# Side-chain requirements for a nanobody against a Bacteroidota hemerythrin

The target is a hemerythrin from Bacteroidota.

Target sequence: MIQQNFKPLKKKKMDKDLIVWSEGYSVHIPEIDEQHKKLISLINRLYNAYLNKKHQSEISQIIKEIKEYAFYHFSTEEKLFEKHNYAEKKEHIEIHNGFIDEINQLVKTHESSSLVLTMKTMTFLQRWLTNHILKEDKKYVGKI

Starting nanobody, numbered sequentially rather than by an antibody scheme: EVQLVESGGGLVQAGGSLRLSCVASGITFDLFSMAWYRQPPGNERDWVATISDDSTTYADSVKGRFTVSRDNAKNTLYLQMNSLEPEDTATYYCWDRLNSIWGQGTLVTVSS

The two are predicted to dock like this:
Amino acid sequence: MIQQNFKPLKKKKMDKDLIVWSEGYSVHIPEIDEQHKKLISLINRLYNAYLNKKHQSEISQIIKEIKEYAFYHFSTEEKLFEKHNYAEKKEHIEIHNGFIDEINQLVKTHESSSLVLTMKTMTFLQRWLTNHILKEDKKYVGKI
Amino acid sequence: EVQLVESGGGLVQAGGSLRLSCVASGITFDLFSMAWYRQPPGNERDWVATISDDSTTYADSVKGRFTVSRDNAKNTLYLQMNSLEPEDTATYYCWDRLNSIWGQGTLVTVSS
Repeated sequence: MIQQNFKPLKKKKMDKDLIVWSEGYSVHIPEIDEQHKKLISLINRLYNAYLNKKHQSEISQIIKEIKEYAFYHFSTEEKLFEKHNYAEKKEHIEIHNGFIDEINQLVKTHESSSLVLTMKTMTFLQRWLTNHILKEDKKYVGKI
Repeated sequence: EVQLVESGGGLVQAGGSLRLSCVASGITFDLFSMAWYRQPPGNERDWVATISDDSTTYADSVKGRFTVSRDNAKNTLYLQMNSLEPEDTATYYCWDRLNSIWGQGTLVTVSS
């Protein structure tokens, strides 16, 4: 019997949201909006792991989940671009491929134990996702 | 580790056809999400086509002329290029999107 004195509900460590969903992010496609929310939640989870100095193996796993889910999400959008002959599909796919390349470098470097997760990395992820949704994804509203 | 080797490039006259191959090796290779890029002389790499799961997507400049296919039993990705134009002259690369692995490239030269 271990945990006694009843961990009071003292300060629920409020998970800190690096990115907060708002309806301004919506592209009015429920499947895409849910995928955007999931990406946001994964980035927020990485941010909290960073703030709480979680073990490198846990951080690596979250980064891999972000990579895999981003790839899944991009594939969903790219299928819609082809189905609807979206005029800006080339530019959009190249932006996706650029992010995939960046996140792959992050995974590779972190697995070699040569990368310490930094606030610069968290800011990159924050800015990339929010700008991508609010600028690039908004361009396809009403067109796919 | 996955390694990608392209082949099938060469010199072809305008209007001709070539089929490029990209052979993958590795113990857990899956051609699930792959792309073709090309780099014209003196220019940056330019996206050509993506194959992902059960769908393909093409740059507008090659749509209708180029076809991506794969043979998972042979761990091979193909690019069938028809109605070639001099503007298609480039080094062609395959890219494993999931693992961010590039091949070494194969040169295609289209003469008029």

All structures and binding outcomes described here are computed predictions, not measurements.

## 1. N99->D

The substitution N99->D, in the binder's CDR3, is predicted to be deleterious. The original asparagine only grazes target K67 and N104, yet with aspartate the complex cannot be modelled reliably. Such marginal contacts do not explain the loss. The starting design remains the reference, the best design so far and the basis of the next variant.

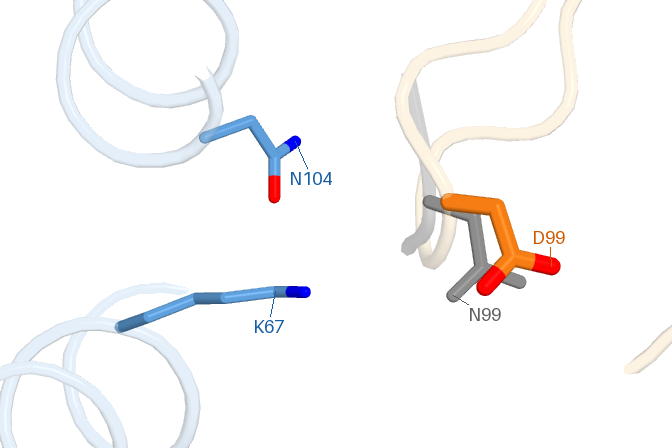
N99->D laid onto the reference pose near target K67 and N104, with the old side chain gray, the new one orange and target residues blue. In every panel, a dashed line is a polar contact in that particular model; some don't hold up in repeat predictions, and the text doesn't count them.

## 2. R97->S

Also in CDR3, R97->S ranks lower than the reference and is discarded. The arginine forms a salt bridge with target E78 and a hydrogen bond to target N97, whereas the serine variant has no dependable pose. Serine is uncharged and probably too short to reach these partners.

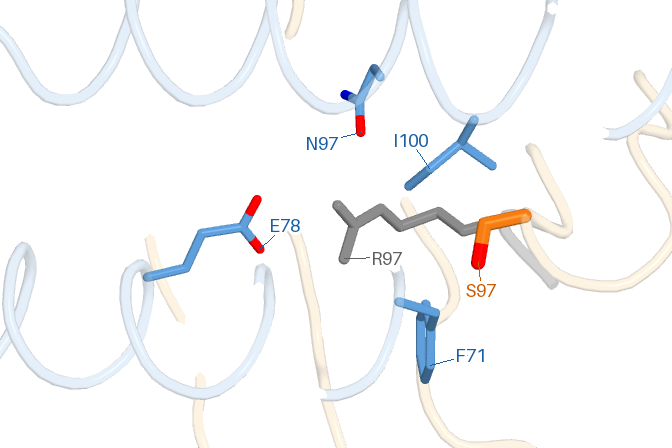
R97->S overlaid on the reference pose, with target F71, E78, N97 and I100.

## 3. S52->Y

In CDR2, S52->Y is predicted to improve binding. Serine hydrogen-bonds to target S75, while tyrosine lies against target F71, Y72 and S75. Elsewhere, binder K63, W95 and R97 gain packing against target E82, I100 and F71, respectively, and binder F32 loses its contact with F71. The broad ring plausibly covers this partly aromatic helix surface better than serine can. The variant becomes the reference.

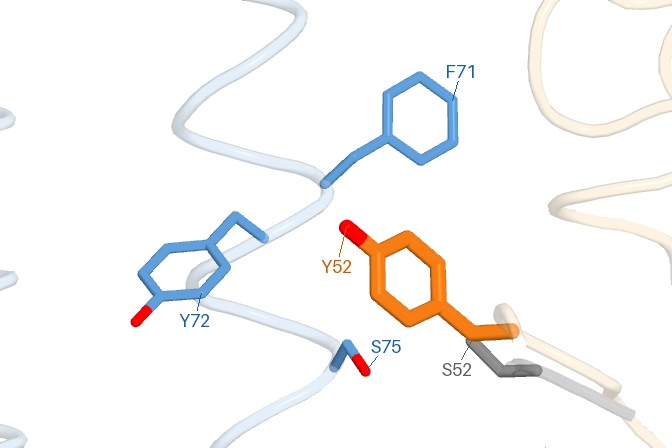
S52->Y beside target F71, Y72 and S75.

## 4. Y52->F

The substitution Y52->F is predicted to impair binding severely, and tyrosine stays. The reference ring rests on target F71, Y72 and S75, but without its hydroxyl the binder cannot be placed with confidence. This suggests that the polar tip matters, although those packing contacts do not show why.

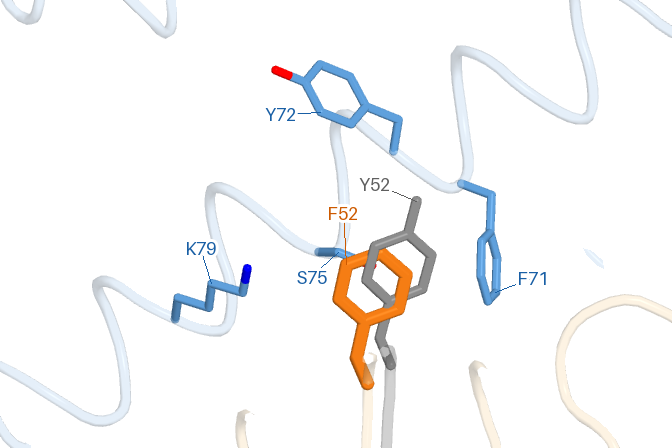
Y52->F with target F71, Y72, S75 and K79.

## 5. Y58->F

The same exchange further along CDR2, Y58->F, is predicted to be neutral and is not adopted. The backbone hydrogen bond to target K89 persists, and another appears to target E82. Because this position interacts through the main chain, its hydroxyl seems dispensable.

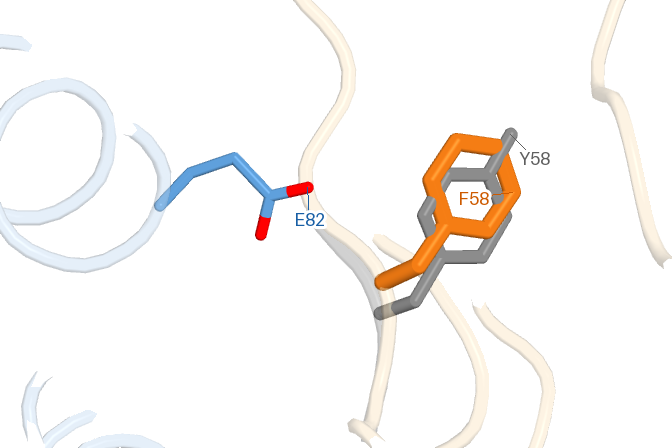
Y58->F next to target E82.

## 6. R97->K

The variant R97->K ranks far lower, leaving the reference unchanged. Arginine here pairs with target E78, hydrogen-bonds to target N97, packs against target F71 and I100, and makes a backbone hydrogen bond to target N104. Lysine keeps the charge but yields no reliable complex. The site may require the flat guanidinium group, which can donate hydrogen bonds in several directions at once.

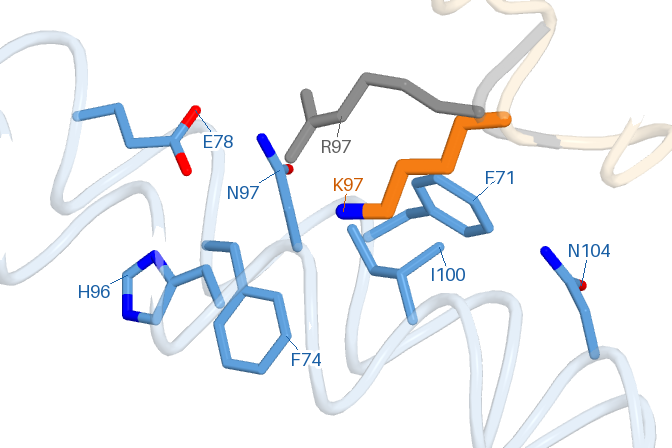
R97->K placed on the reference pose, among target residues including F71, E78, N97, I100 and N104.

## 7. L98->S

In CDR3, L98->S is predicted to be beneficial. Leucine makes a backbone hydrogen bond to target K67 and leans on target F71. Serine keeps that bond and adds a backbone hydrogen bond to target N104, while its F71 contact disappears, as does the packing of binder W95 on target I100. A small polar residue may let the loop settle into a better hydrogen-bonding geometry. The reference now carries S52->Y + L98->S.

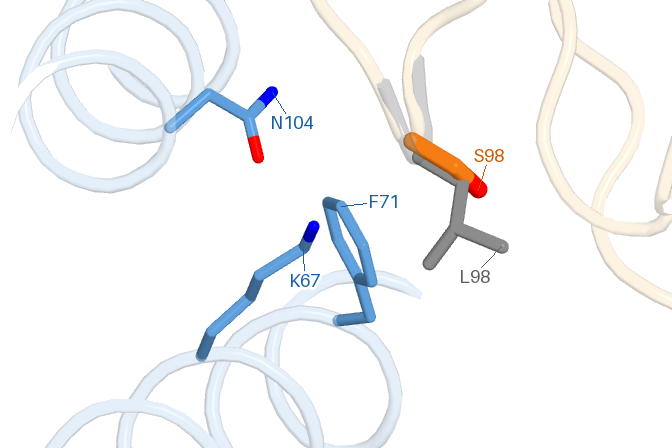
L98->S with target K67, F71 and N104.

## 8. R97->K

Repeated on the updated reference, R97->K again ranks far lower and is rejected. Arginine still engages target E78, N97, I100 and N104, and the lysine variant again has no trustworthy pose. The preference for arginine thus holds with either leucine or serine beside it.

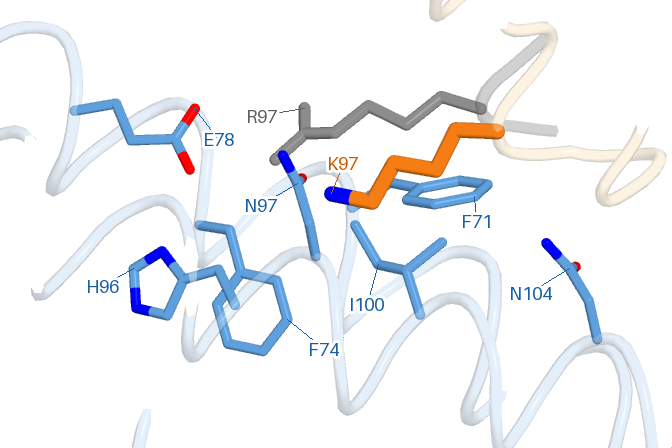
R97->K superimposed on the reference pose, with target residues including E78, N97, I100 and N104.

## 9. T57->F

The CDR2 substitution T57->F is predicted to impair binding, so threonine is retained. Threonine sits against target E82, whereas phenylalanine contacts target E78 and K79, and binder S55 loses its packing on K79. A bulky nonpolar ring probably suits this charged patch poorly and may displace its neighbour.

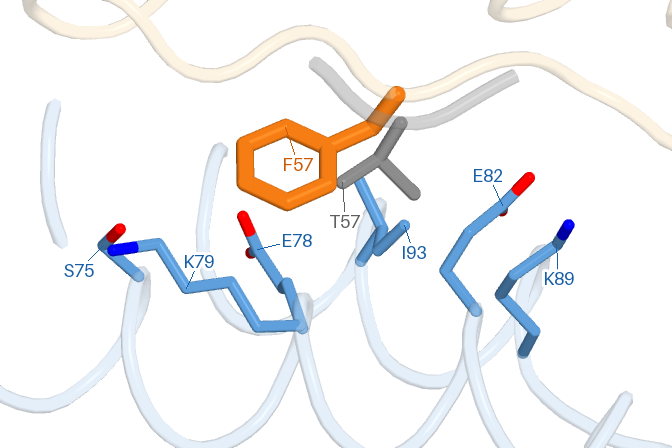
T57->F among target S75, E78, K79, E82, K89 and I93.

## 10. S55->R

With S55->R, also in CDR2, the variant ranks about level with the reference and is not carried forward. Serine simply packs against target K79. Arginine touches both S75 and K79 on the target and hydrogen-bonds to S75, including its backbone, but brings a positive charge close to K79. Repulsion may cancel the benefit of the added bonds.

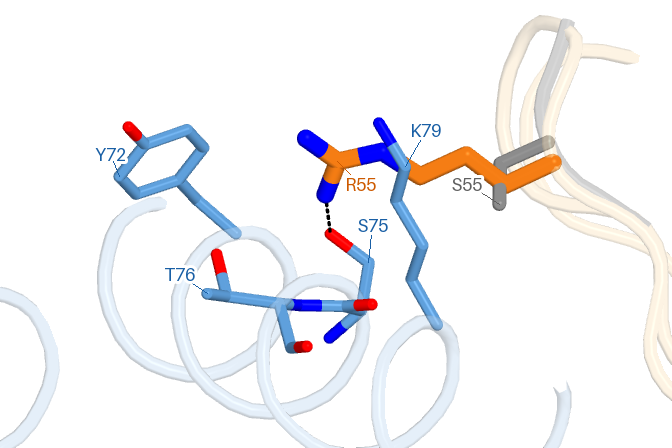
S55->R near target Y72, S75, T76 and K79.

## 11. R97->L

The substitution R97->L is predicted to be strongly deleterious and is dropped. No reliable arrangement of the two chains emerges. Leucine could in principle mimic arginine's packing against target I100, but its side chain cannot bond to target E78 or N97, so hydrophobic contact alone appears insufficient.

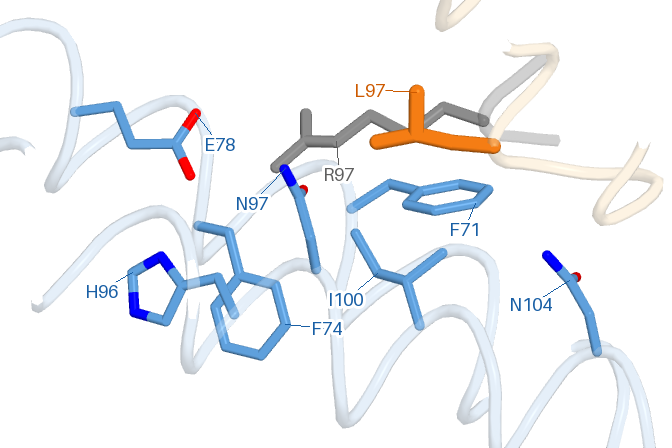
R97->L laid over the reference pose, with target residues including E78, N97 and I100.

## 12. Y58->E

The predicted effect of Y58->E is neutral, and the reference stands. The backbone hydrogen bond to target K89 survives, although the new carboxylate lies near the like charge of target E82. Elsewhere, binder S100 gains packing against target D101. Tolerance of both phenylalanine and glutamate supports a mainly backbone role for position 58.

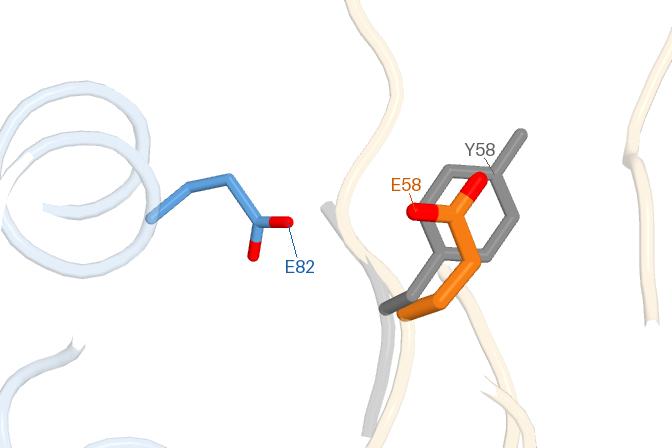
Y58->E beside target E82.

## 13. Y52->F

Tested with serine now at binder position 98, Y52->F ranks lower and is not kept. This time a pose is obtained, in which phenylalanine retains the contacts with target F71 and S75 but loses the one with target Y72. The hydroxyl may extend the ring's reach or help orient it.

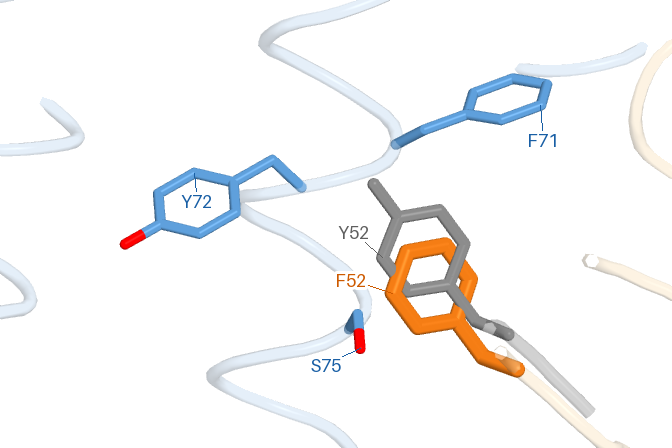
Y52->F against target F71, Y72 and S75.

## 14. Y52->L

The substitution Y52->L is predicted to impair binding greatly, so tyrosine again remains. Where tyrosine spans target F71, Y72 and S75, leucine leaves the binder's placement uncertain. Lacking both ring and hydroxyl, it probably cannot cover the same surface.

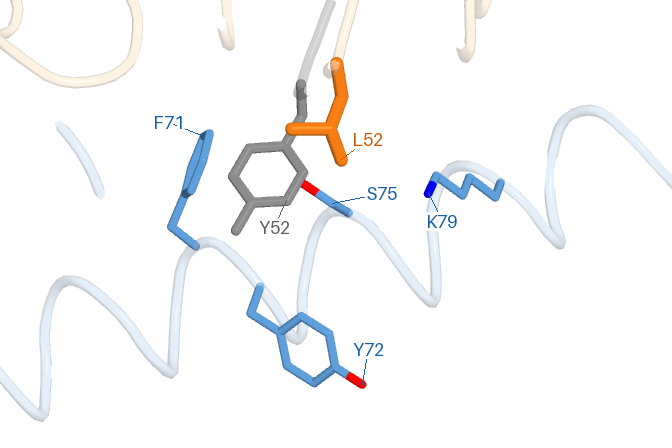
Y52->L with target F71, Y72, S75 and K79.

## 15. R97->Q

With R97->Q, the variant ranks far lower and is set aside. Arginine's contacts with target E78, N97, I100 and N104 give way to a complex that cannot be modelled confidently. Glutamine can donate hydrogen bonds but cannot form a salt bridge. Together with serine, lysine and leucine, it suggests that the site needs arginine's combination of charge, reach and shape.

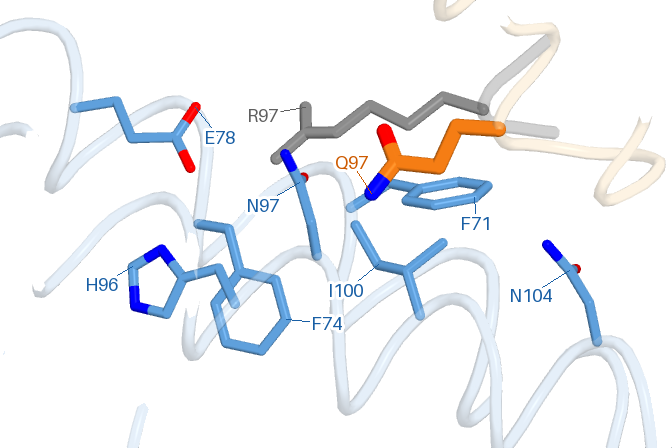
R97->Q set on the reference pose, with target residues including E78, N97, I100 and N104.

## 16. S55->G

The substitution S55->G is predicted to be strongly beneficial, and the variant becomes the reference. Serine's packing on target K79 is lost, and glycine makes no persistent contact of its own. Binder Y52, however, leaves target F71, packs against target E78 and K79, and hydrogen-bonds to E78. Glycine's small size and backbone freedom plausibly let CDR2 reseat the tyrosine in a way that neither serine nor arginine allows.

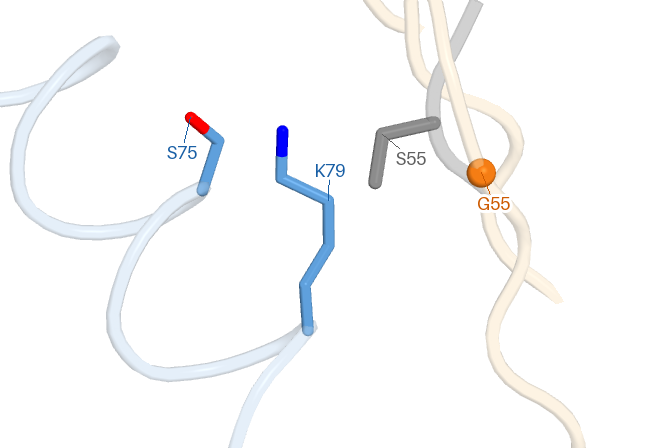
S55->G near target S75 and K79.

## What the predictions favor

The best design carries S52->Y + S55->G + L98->S. It ranks far higher than the starting nanobody, and its interface is predicted with confidence.

Final sequence: EVQLVESGGGLVQAGGSLRLSCVASGITFDLFSMAWYRQPPGNERDWVATIYDDGTTYADSVKGRFTVSRDNAKNTLYLQMNSLEPEDTATYYCWDRSNSIWGQGTLVTVSS

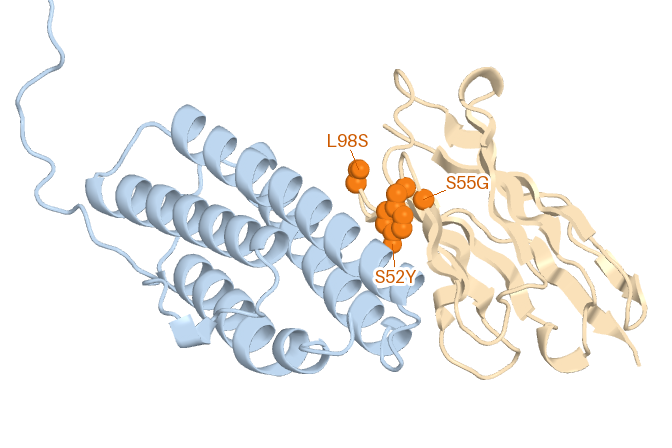
The whole final complex, with the target pale blue, the binder pale orange and the side chains that differ from the start as orange spheres.

The modelled site is largely helical and rich in charged residues, and the binder's framework covers part of it. Binder D46, D60 and K63 form salt bridges with target K90, K89 and E82, respectively. Binder W47 lies against target K90 and I93, and binder Y37 hydrogen-bonds to target N97. In the loops, binder D54 pairs with target K79, binder W95 rests on target N97 and I100, and binder S100 hydrogen-bonds to target D101 and N104. None of these binder positions is varied, so their importance is inferred from the model alone.

Among the tested positions, the predictions favor arginine at 97, linking target E78 and N97, and tyrosine at 52, which also reaches E78 in the final design. They favor small residues nearby, glycine at 55 and serine at 98, even at the cost of some packing. Position 58 bonds through the backbone and accepts aromatic or acidic side chains. The predictions disfavor replacing binder R97 or Y52, even conservatively, as well as phenylalanine at 57 and aspartate at 99.